The starting design is a 94-residue helical minibinder that lays its second and third helices against bacterial ribosome-binding factor A.

Target: MNNNKPYSRLERINNQILSIIGDAFIERMPSSEFGLLTISRVKVSSDLRNADIFYTVFNPQKTKKELNIAINKKRKFFRKILSIKMQTKNIPDLSFYYDDTFEYQNHLNELFKKINIK

Starting binder: ESLEELFKEFAEENPDERFKELYSKLQILRKLIARIRQLMGKKIKKAIEEGKEEERIEIKKRLNKKLREAVEILEKIIGELIEIFKEKIKEEKQ

Co-folded model of the target and the binder:
């Protein structure tokens, strides 16, 4: 009956951040300036001090480097939004990363094909 | 309905990395479109409740623009998925 697993608390916090920052991306990040931004996943540290926010973009209006710099310049703006909407004492510091999971998976798949000689 | 099921089965069984990549992007875009619609409904409802007519109109205009952009990208991706599928059928006949 004891259900105080760290996974469910961290998952709930991840989902809250994903929802809040995802909506902020939709509302506050014009596609004409950035491209169509969306949040793919969030990883909050176990001590709740840091959150890594991974994003993707469609029709980018900036290079990957320029986009990442521009989004991370707004870290404190997004953190302020979190502090208002989450109503908790512990609001994590935010870092934004381009989600390259797709590119990494393709790279691994290509490597496995080369190794798996038949 | 049946097209989506076909794409899902093809992506799961197909070694074509182009198809897998585009199908993943399709799923991301579908979720974004659903979220934009949900956010628009919540914001419009709140604006109506608060009597903020000018805010309601601006929210609808801005979010509908993003929705149209996302749908246009979705349609392009679906077209590309169909073309890859057609290529594989022709290759199997040869």
């Amino acid at each position: 009956m004891n259900n105080n697993k760290p996974y469910s608390r961290l998952e709930r916090i991840n989902n809250q951040i994903l929802s809040i920052i995802g909506d902020a991306f939709i509302e506050r990040m014009p596609s004409s300036e950035f491209g169509l931004l969306t949040i793919s996943r969030v990883k909050v540290s176990s001590d709740l001090r840091n959150a890594d926010i991974f994003y993707t973009v469609f029709n980018p209006q900036k290079t990957k480097k320029e986009l990442n710099i521009a989004i991370n310049k707004k870290r404190k703006f997004f953190r302020k939004i979190l502090s208002i909407k989450m109503q908790t004492k512990n609001i994590p510091d935010l870092s934004f990363y381009y989600d390259d999971t797709f590119e990494y998976q393709n790279h691994l798949n290509e490597l496995f094909k080369k190794i798996n000689i038949k | 309905e049946s097209l989506e099921e076909l794409f899902k089965e093809f992506a799961e069984e197909n070694p074509d990395e182009r198809f897998k990549e585009l199908y993943s992007k399709l799923q991301i875009l579908r979720k974004l479109i659903a979220r934009i619609r949900q956010l628009m409904g919540k914001k419009i409802k709140k604006a109506i409740e608060e009597g903020k007519e000018e805010e309601r109109i601006e929210i609808k205009k801005r979010l509908n623009k993003k929705l149209r952009e996302a749908v246009e990208i979705l349609e392009k991706i679906i077209g590309e998925l169909i073309e890859i599928f057609k290529e594989k059928i022709k290759e199997e006949k040869q």

All structures and binding outcomes here are computed, not measured. Binder helix 2 runs across the target's strand residues Leu36, Thr38 and Phe58 to a target helix bearing Asp23, Ile26 and Glu27. Helix 3 lies alongside, reaching the end of that target helix. Below, mutated residues are always the binder's, and the residues they touch are the target's.

Round 1 changes isoleucine 28 to leucine, arginine 35 to threonine and isoleucine 36 to methionine. Ile28 touches Phe58 and the others Ile26, with Arg35 also bonding to Ser19 and Asp23. Predicted binding is reduced. The binder shifts, Leu28 meets Ser40, and Thr35 and Met36 touch only Ile26, so the lost polar bonds may go uncompensated.

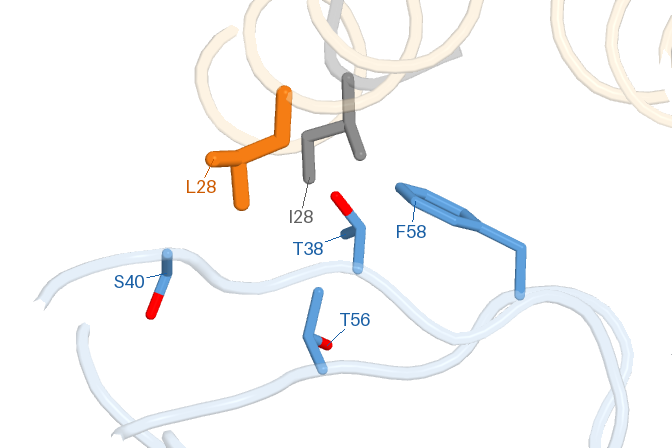
Isoleucine 28 to leucine near Ser40 and Phe58, with the old side chain gray, the new one orange and target residues blue. Dashes in these pictures mark polar contacts in a single prediction; the discussion ignores those that don't recur across predictions.

Round 2 takes glutamate 21 to proline, leucine 29 to isoleucine, leucine 32 to phenylalanine and arginine 56 to alanine. Glu21 touches Phe102, Leu29 touches Phe58, and Leu32 sits among Ile26, Leu36 and Thr38, while Arg56 has no lasting partner. The variant ranks lower. Pro21 moves to Tyr104 and Gln105, and positions 29 and 32 keep their neighbors. Proline may strain the helix, or the phenyl ring may fit poorly.

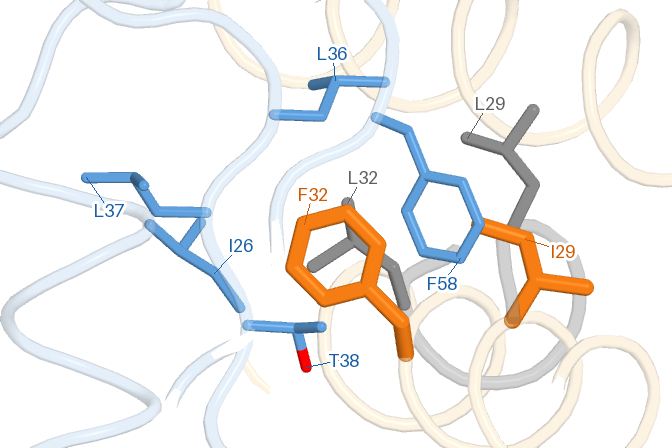
Leucine 32 to phenylalanine and leucine 29 to isoleucine, near target Ile26, Thr38 and Phe58.

Round 3 tries lysine 25 to leucine, leucine 39 to histidine and alanine 70 to tryptophan. Lys25 rests on Phe58, Leu39 spans Asp23, Ile26 and Glu27, and Ala70 grazes Leu36. The predicted loss is large. No reliable binding mode emerges, perhaps because tryptophan lacks room where alanine sat.

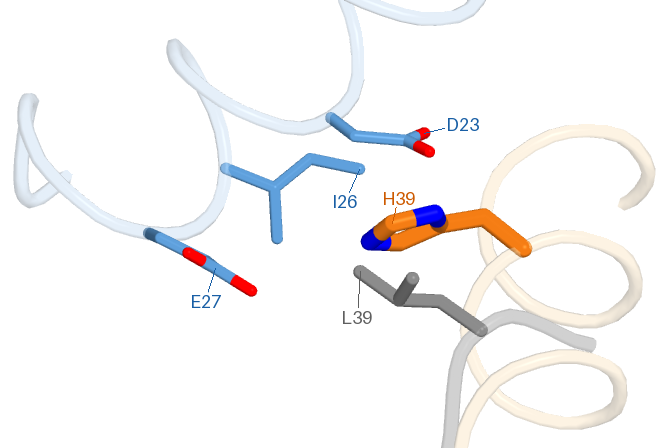
Leucine 39 to histidine, beside target Asp23, Ile26 and Glu27.

Round 4 combines leucine 29 to phenylalanine, leucine 32 to methionine, lysine 66 to glutamine and glutamate 69 to glutamine. The leucines cover the target's strands. On helix 3, Lys66 hydrogen-bonds to the backbone of Phe25, Ile26 and Met29, and Glu69 to Ser31. This is predicted to destabilize the complex severely, leaving its geometry uncertain. Lysine's charge suits the exposed carbonyls at a helix end, and glutamine probably substitutes poorly.

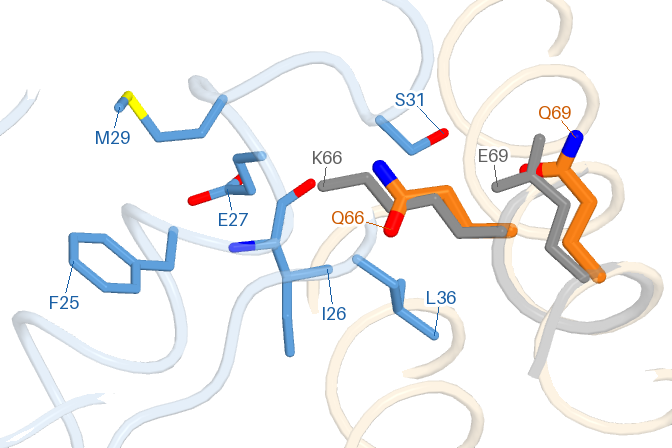
Lysine 66 and glutamate 69 to glutamine, overlaid on the earlier pose near target Ile26, Met29 and Ser31.

Round 5 changes glutamate 21 to aspartate, leucine 32 to serine and arginine 35 to tryptophan, at contacts with Phe102, Thr38 and Asp23 respectively. It ranks far lower and cannot be placed reliably. Serine may leave a gap, while tryptophan replaces a salt bridge with bulk.

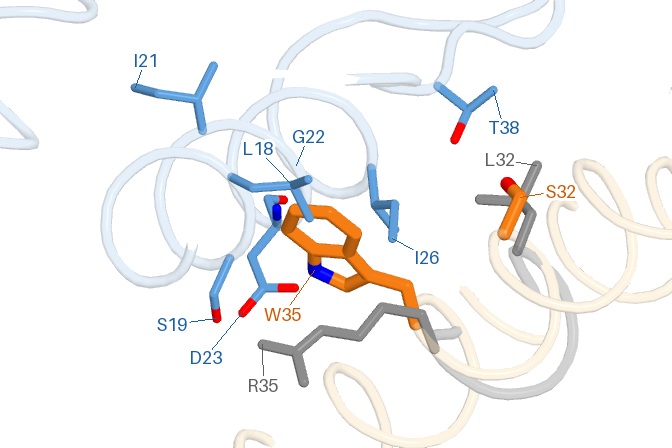
Arginine 35 to tryptophan and leucine 32 to serine, overlaid on the earlier pose near target Asp23 and Thr38.

Round 6 mutates glutamate 17 to glutamine, lysine 43 to glutamate, leucine 63 to aspartate and lysine 66 to histidine. Glu17 and Leu63 brush Asn106 and Ile26, Lys43 pairs with Glu27, and Lys66 caps the target helix. Predicted binding falls sharply, with no dependable pose. The new acids plausibly repel Glu27, and histidine may not reach the backbone.

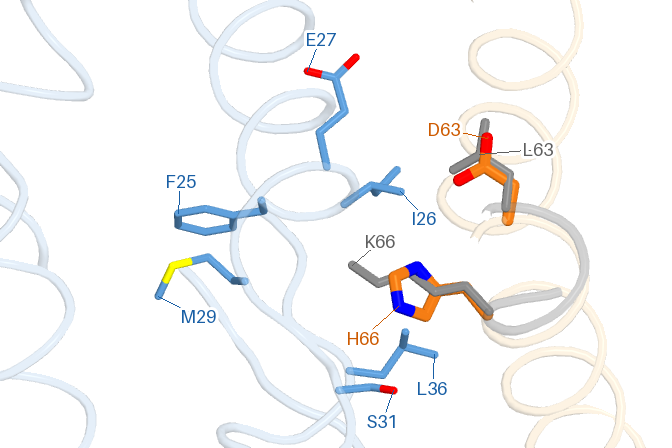
Lysine 66 to histidine and leucine 63 to aspartate, near target Ile26 and Glu27.

Round 7 makes leucine 32 to isoleucine, lysine 43 to glutamate and isoleucine 73 to alanine. Leu32 is central, Lys43 faces Glu27, and Ile73 leans on Phe58 and Asn59. The result is a large predicted loss. Placement is unresolved, but charge repulsion and thinner cover over Phe58 are likely contributors.

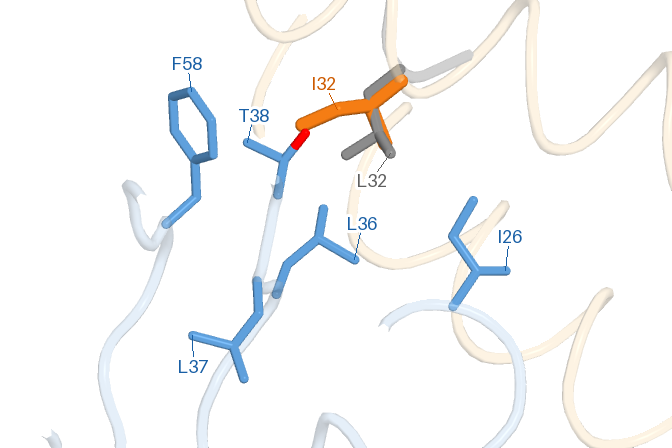
Leucine 32 to isoleucine, overlaid on the earlier pose near target Ile26, Leu36 and Thr38.

Round 8 changes glutamate 21 to proline, lysine 25 to glutamine, isoleucine 73 to valine and glutamate 80 to leucine. Glu21 meets Phe102, Lys25 and Ile73 flank Phe58, and Glu80 has no regular contact. Predicted binding is essentially unchanged, so the start remains the current lead. In a shifted pose, Gln25 and Val73 keep Phe58 and Pro21 disengages. Leu80 reaches Phe112 and binder Leu22 reaches Leu111, possibly offsetting that loss.

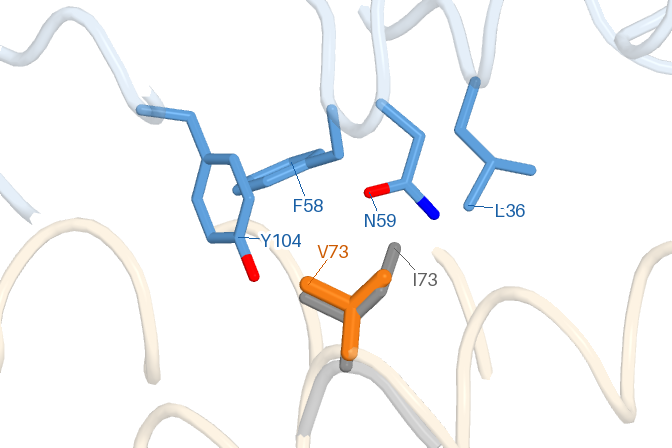
Isoleucine 73 to valine near target Phe58 and Asn59, with the old binder overlaid on the new pose.

Round 9 tries leucine 29 to valine, leucine 39 to histidine and glutamate 69 to asparagine, at contacts with Phe58, Glu27 and Ser31 respectively. It ranks lower. Val29 keeps Phe58 and His39 hydrogen-bonds to Glu27, but the shorter Asn69 loses the Ser31 bond. That, with binder Leu32 leaving Ile26, may outweigh new salt bridges nearby.

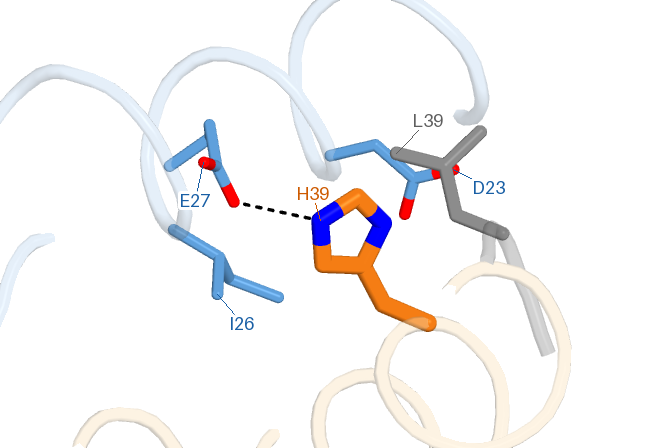
Leucine 39 to histidine, facing target Asp23, Ile26 and Glu27.

Round 10 takes glutamate 21 to glutamine, leucines 29 and 32 to arginine, and alanine 70 to asparagine. The originals touch Phe102 and the patch around Leu36 and Phe58. Predicted binding is greatly reduced, and no clear pose forms. Burying positive charges against that greasy patch is probably costly.

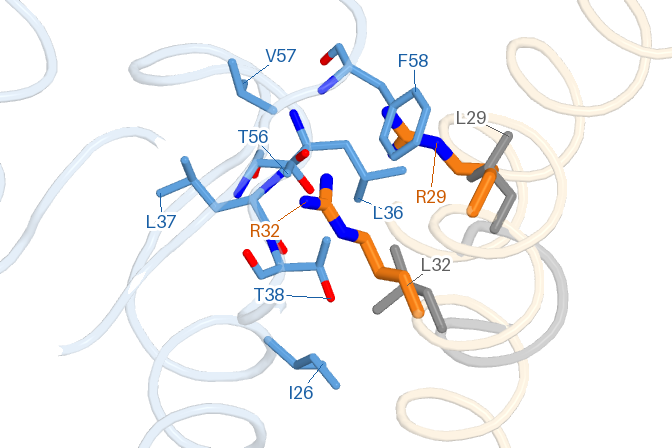
Leucines 29 and 32 to arginine, overlaid on the earlier pose near target Leu36 and Phe58.

Round 11 changes leucine 32 to phenylalanine, arginine 35 to methionine, leucine 39 to asparagine and lysine 66 to tyrosine. All the originals touch Ile26. The variant ranks far lower, without a trustworthy pose. Disturbing the packing around Ile26 while removing the lysine cap may be too much.

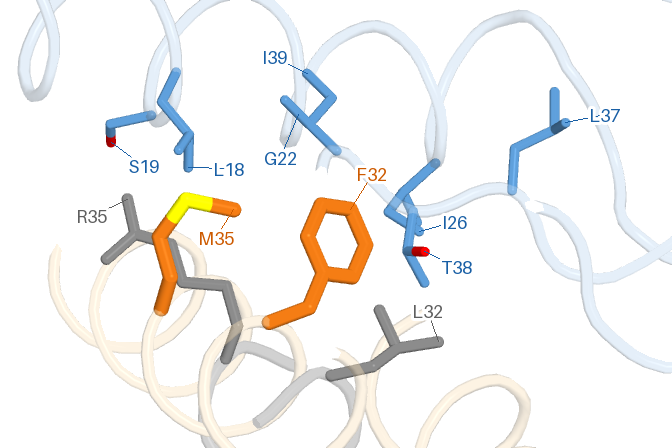
Leucine 32 to phenylalanine and arginine 35 to methionine, near target Leu18, Ile26 and Thr38.

Round 12 mutates lysine 25 to glutamine, leucine 32 to glutamate and asparagine 64 to threonine. Lys25 and Leu32 lie over the strands, while Asn64 has no steady partner. Predicted binding holds about level, and the mutations are not kept. Gln25 touches Phe58 and Phe102, and Glu32 hydrogen-bonds to Thr38, suggesting that a polar bond can replace some hydrophobic contact here.

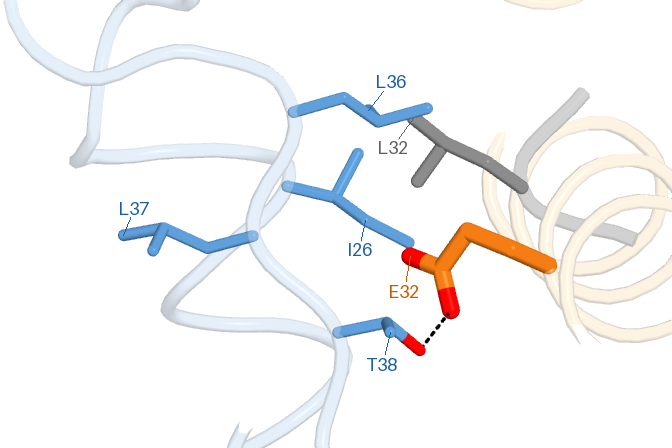
Leucine 32 to glutamate, beside target Leu37 and Thr38.

Round 13 combines isoleucine 28 to leucine, lysine 31 to arginine and glutamate 80 to alanine. Of these, only Ile28 has a steady contact, with Phe58. Predicted binding improves, and this becomes the current lead. The pose shifts, bringing Leu28 to Ser40 and binder Glu17 to Tyr104, while Ala80 stays free. Arg31 hydrogen-bonds to the backbone of Ile39 and Ser40. Its branched guanidinium group suits backbone carbonyls and may explain the gain, though it is not tested alone.

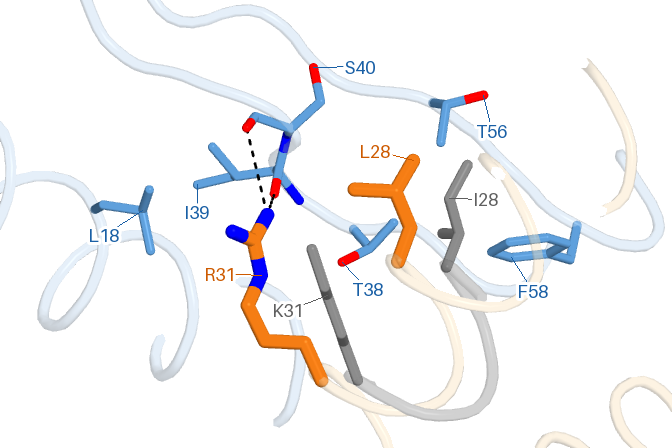
Isoleucine 28 to leucine and lysine 31 to arginine, near target Ile39, Ser40 and Phe58.

Round 14 changes glutamate 17 to aspartate and leucines 32 and 39 to phenylalanine in the new lead. Glu17 touches Tyr104, and both leucines touch Ile26. A large predicted loss follows. The rings add contacts with Leu37 and Glu27, but Asp17 nearly leaves Tyr104 and binder Arg31 loses its backbone bonds. The extra bulk may hold helix 2 off the strand.

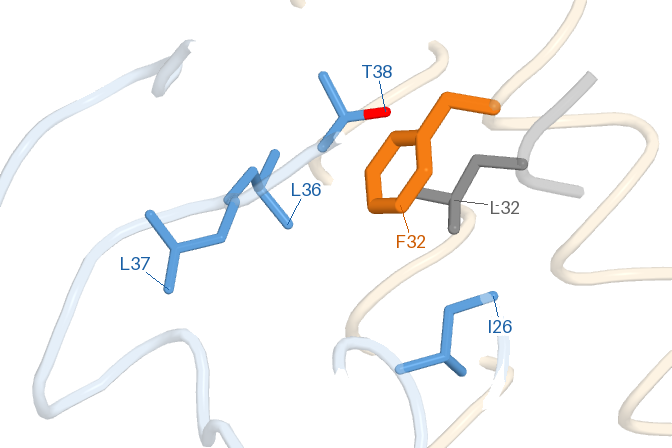
Leucine 32 to phenylalanine, among target Ile26, Leu36, Leu37 and Thr38.

Round 15 takes glutamate 21 to valine, leucine 29 to isoleucine, leucine 32 to glutamine and arginine 35 to methionine. Their partners include Phe102, Phe58, Thr38 and Asp23 respectively. The set is predicted to stabilize the complex and becomes the current lead. Val21 touches Phe102 and Tyr104, Ile29 keeps Phe58, Gln32 bonds to the Leu37 backbone, and Met35 settles on Leu18 and Gly22. Binder Arg18 also gains Tyr104 and His107. Together, the backbone bond and new nonpolar contacts plausibly repay the lost salt bridge.

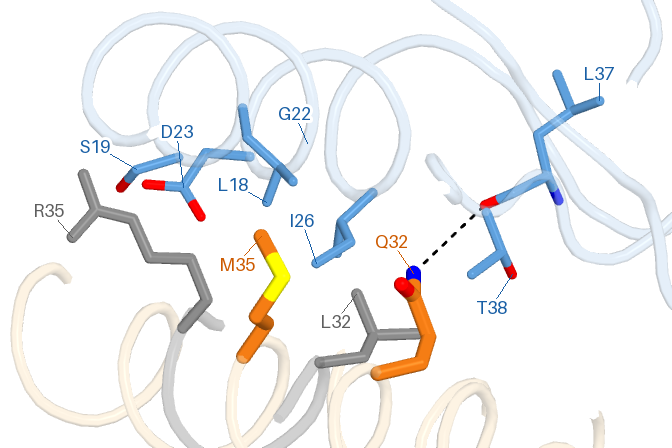
Arginine 35 to methionine and leucine 32 to glutamine, near target Leu18, Gly22 and Leu37.

Round 16 tries arginine 18 to leucine, arginine 62 to tyrosine, and lysine 66 and glutamate 87 to tryptophan. Arg18 bonds to His107, Lys66 caps the target helix, and Arg62 and Glu87 skim Glu27 and Lys114. It ranks far lower, with no settled pose. Losing the hydrogen bonds from positions 18 and 66 is a likely cause.

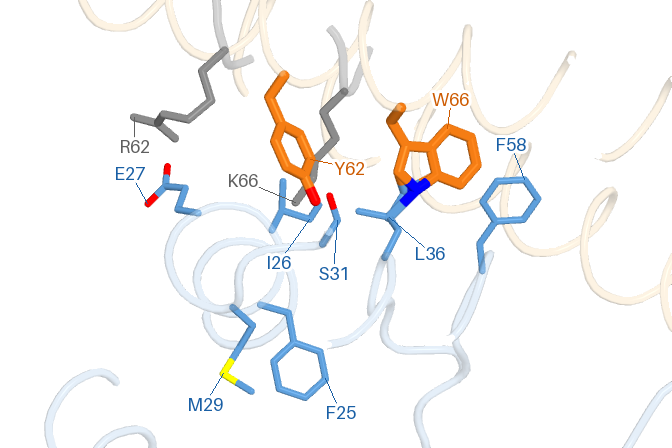
Lysine 66 to tryptophan and arginine 62 to tyrosine, near target Ile26, Glu27 and Met29.

Round 17 changes lysine 25 to leucine, leucine 28 to tyrosine and glutamate 69 to serine. Lys25 and Leu28 touch Phe58 and Phe102, Leu28 also meets Thr38 and Ser40, and Glu69 bonds to Ser31. Predicted binding drops steeply, and the arrangement is uncertain. Tyrosine may overfill an enclosed site, and serine may fall short of Ser31.

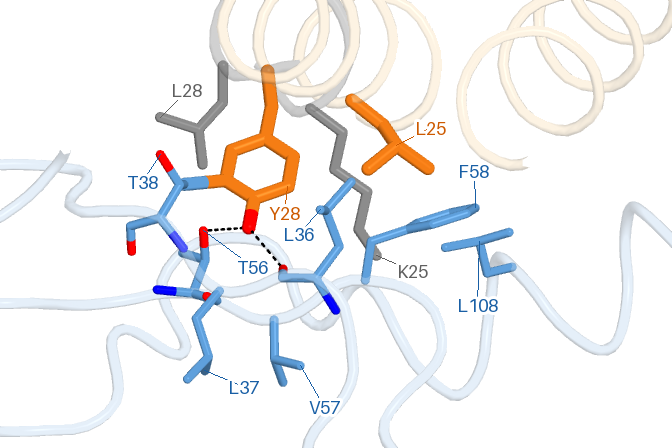
Leucine 28 to tyrosine and lysine 25 to leucine, near target Thr38 and Phe58.

The best design overall comes from round 15. It also carries the round 13 mutations and ranks higher than the start, with a confidently predicted interface.

Final binder: ESLEELFKEFAEENPDERFKVLYSKLQLIRRQIAMIRQLMGKKIKKAIEEGKEEERIEIKKRLNKKLREAVEILEKIIGALIEIFKEKIKEEKQ

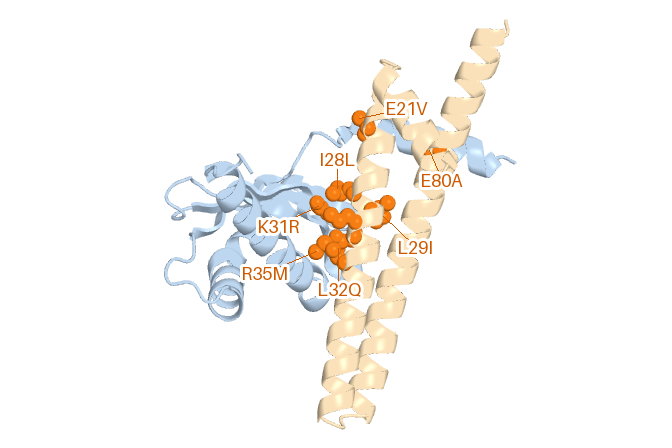
The final complex, with the target pale blue, the binder pale orange and side chains that differ from the start as orange spheres.

Because mutations come in groups, preferences at single positions are inferences. The predictions favor long polar binder side chains that reach the target's backbone: Arg31 to Ile39, Gln32 to Leu37, and Lys66 to Ile26 and Met29. Around these, they favor moderately sized nonpolar residues, with Val21 on Phe102 and Tyr104, Leu28, Ile29 and Ile73 around Phe58, Met35 on Leu18, and Ile36 and Leu39 on Ile26. At the rim, they favor keeping Arg18 with His107, Lys42 with Asp23, Lys43 with Glu27 and Glu69 with Ser31. They disfavor designs that replace binder Lys66 or Glu69, put an acid at 43, bury arginines at 29 and 32, or crowd aromatic rings into positions 28, 29, 32, 35, 39 or 70.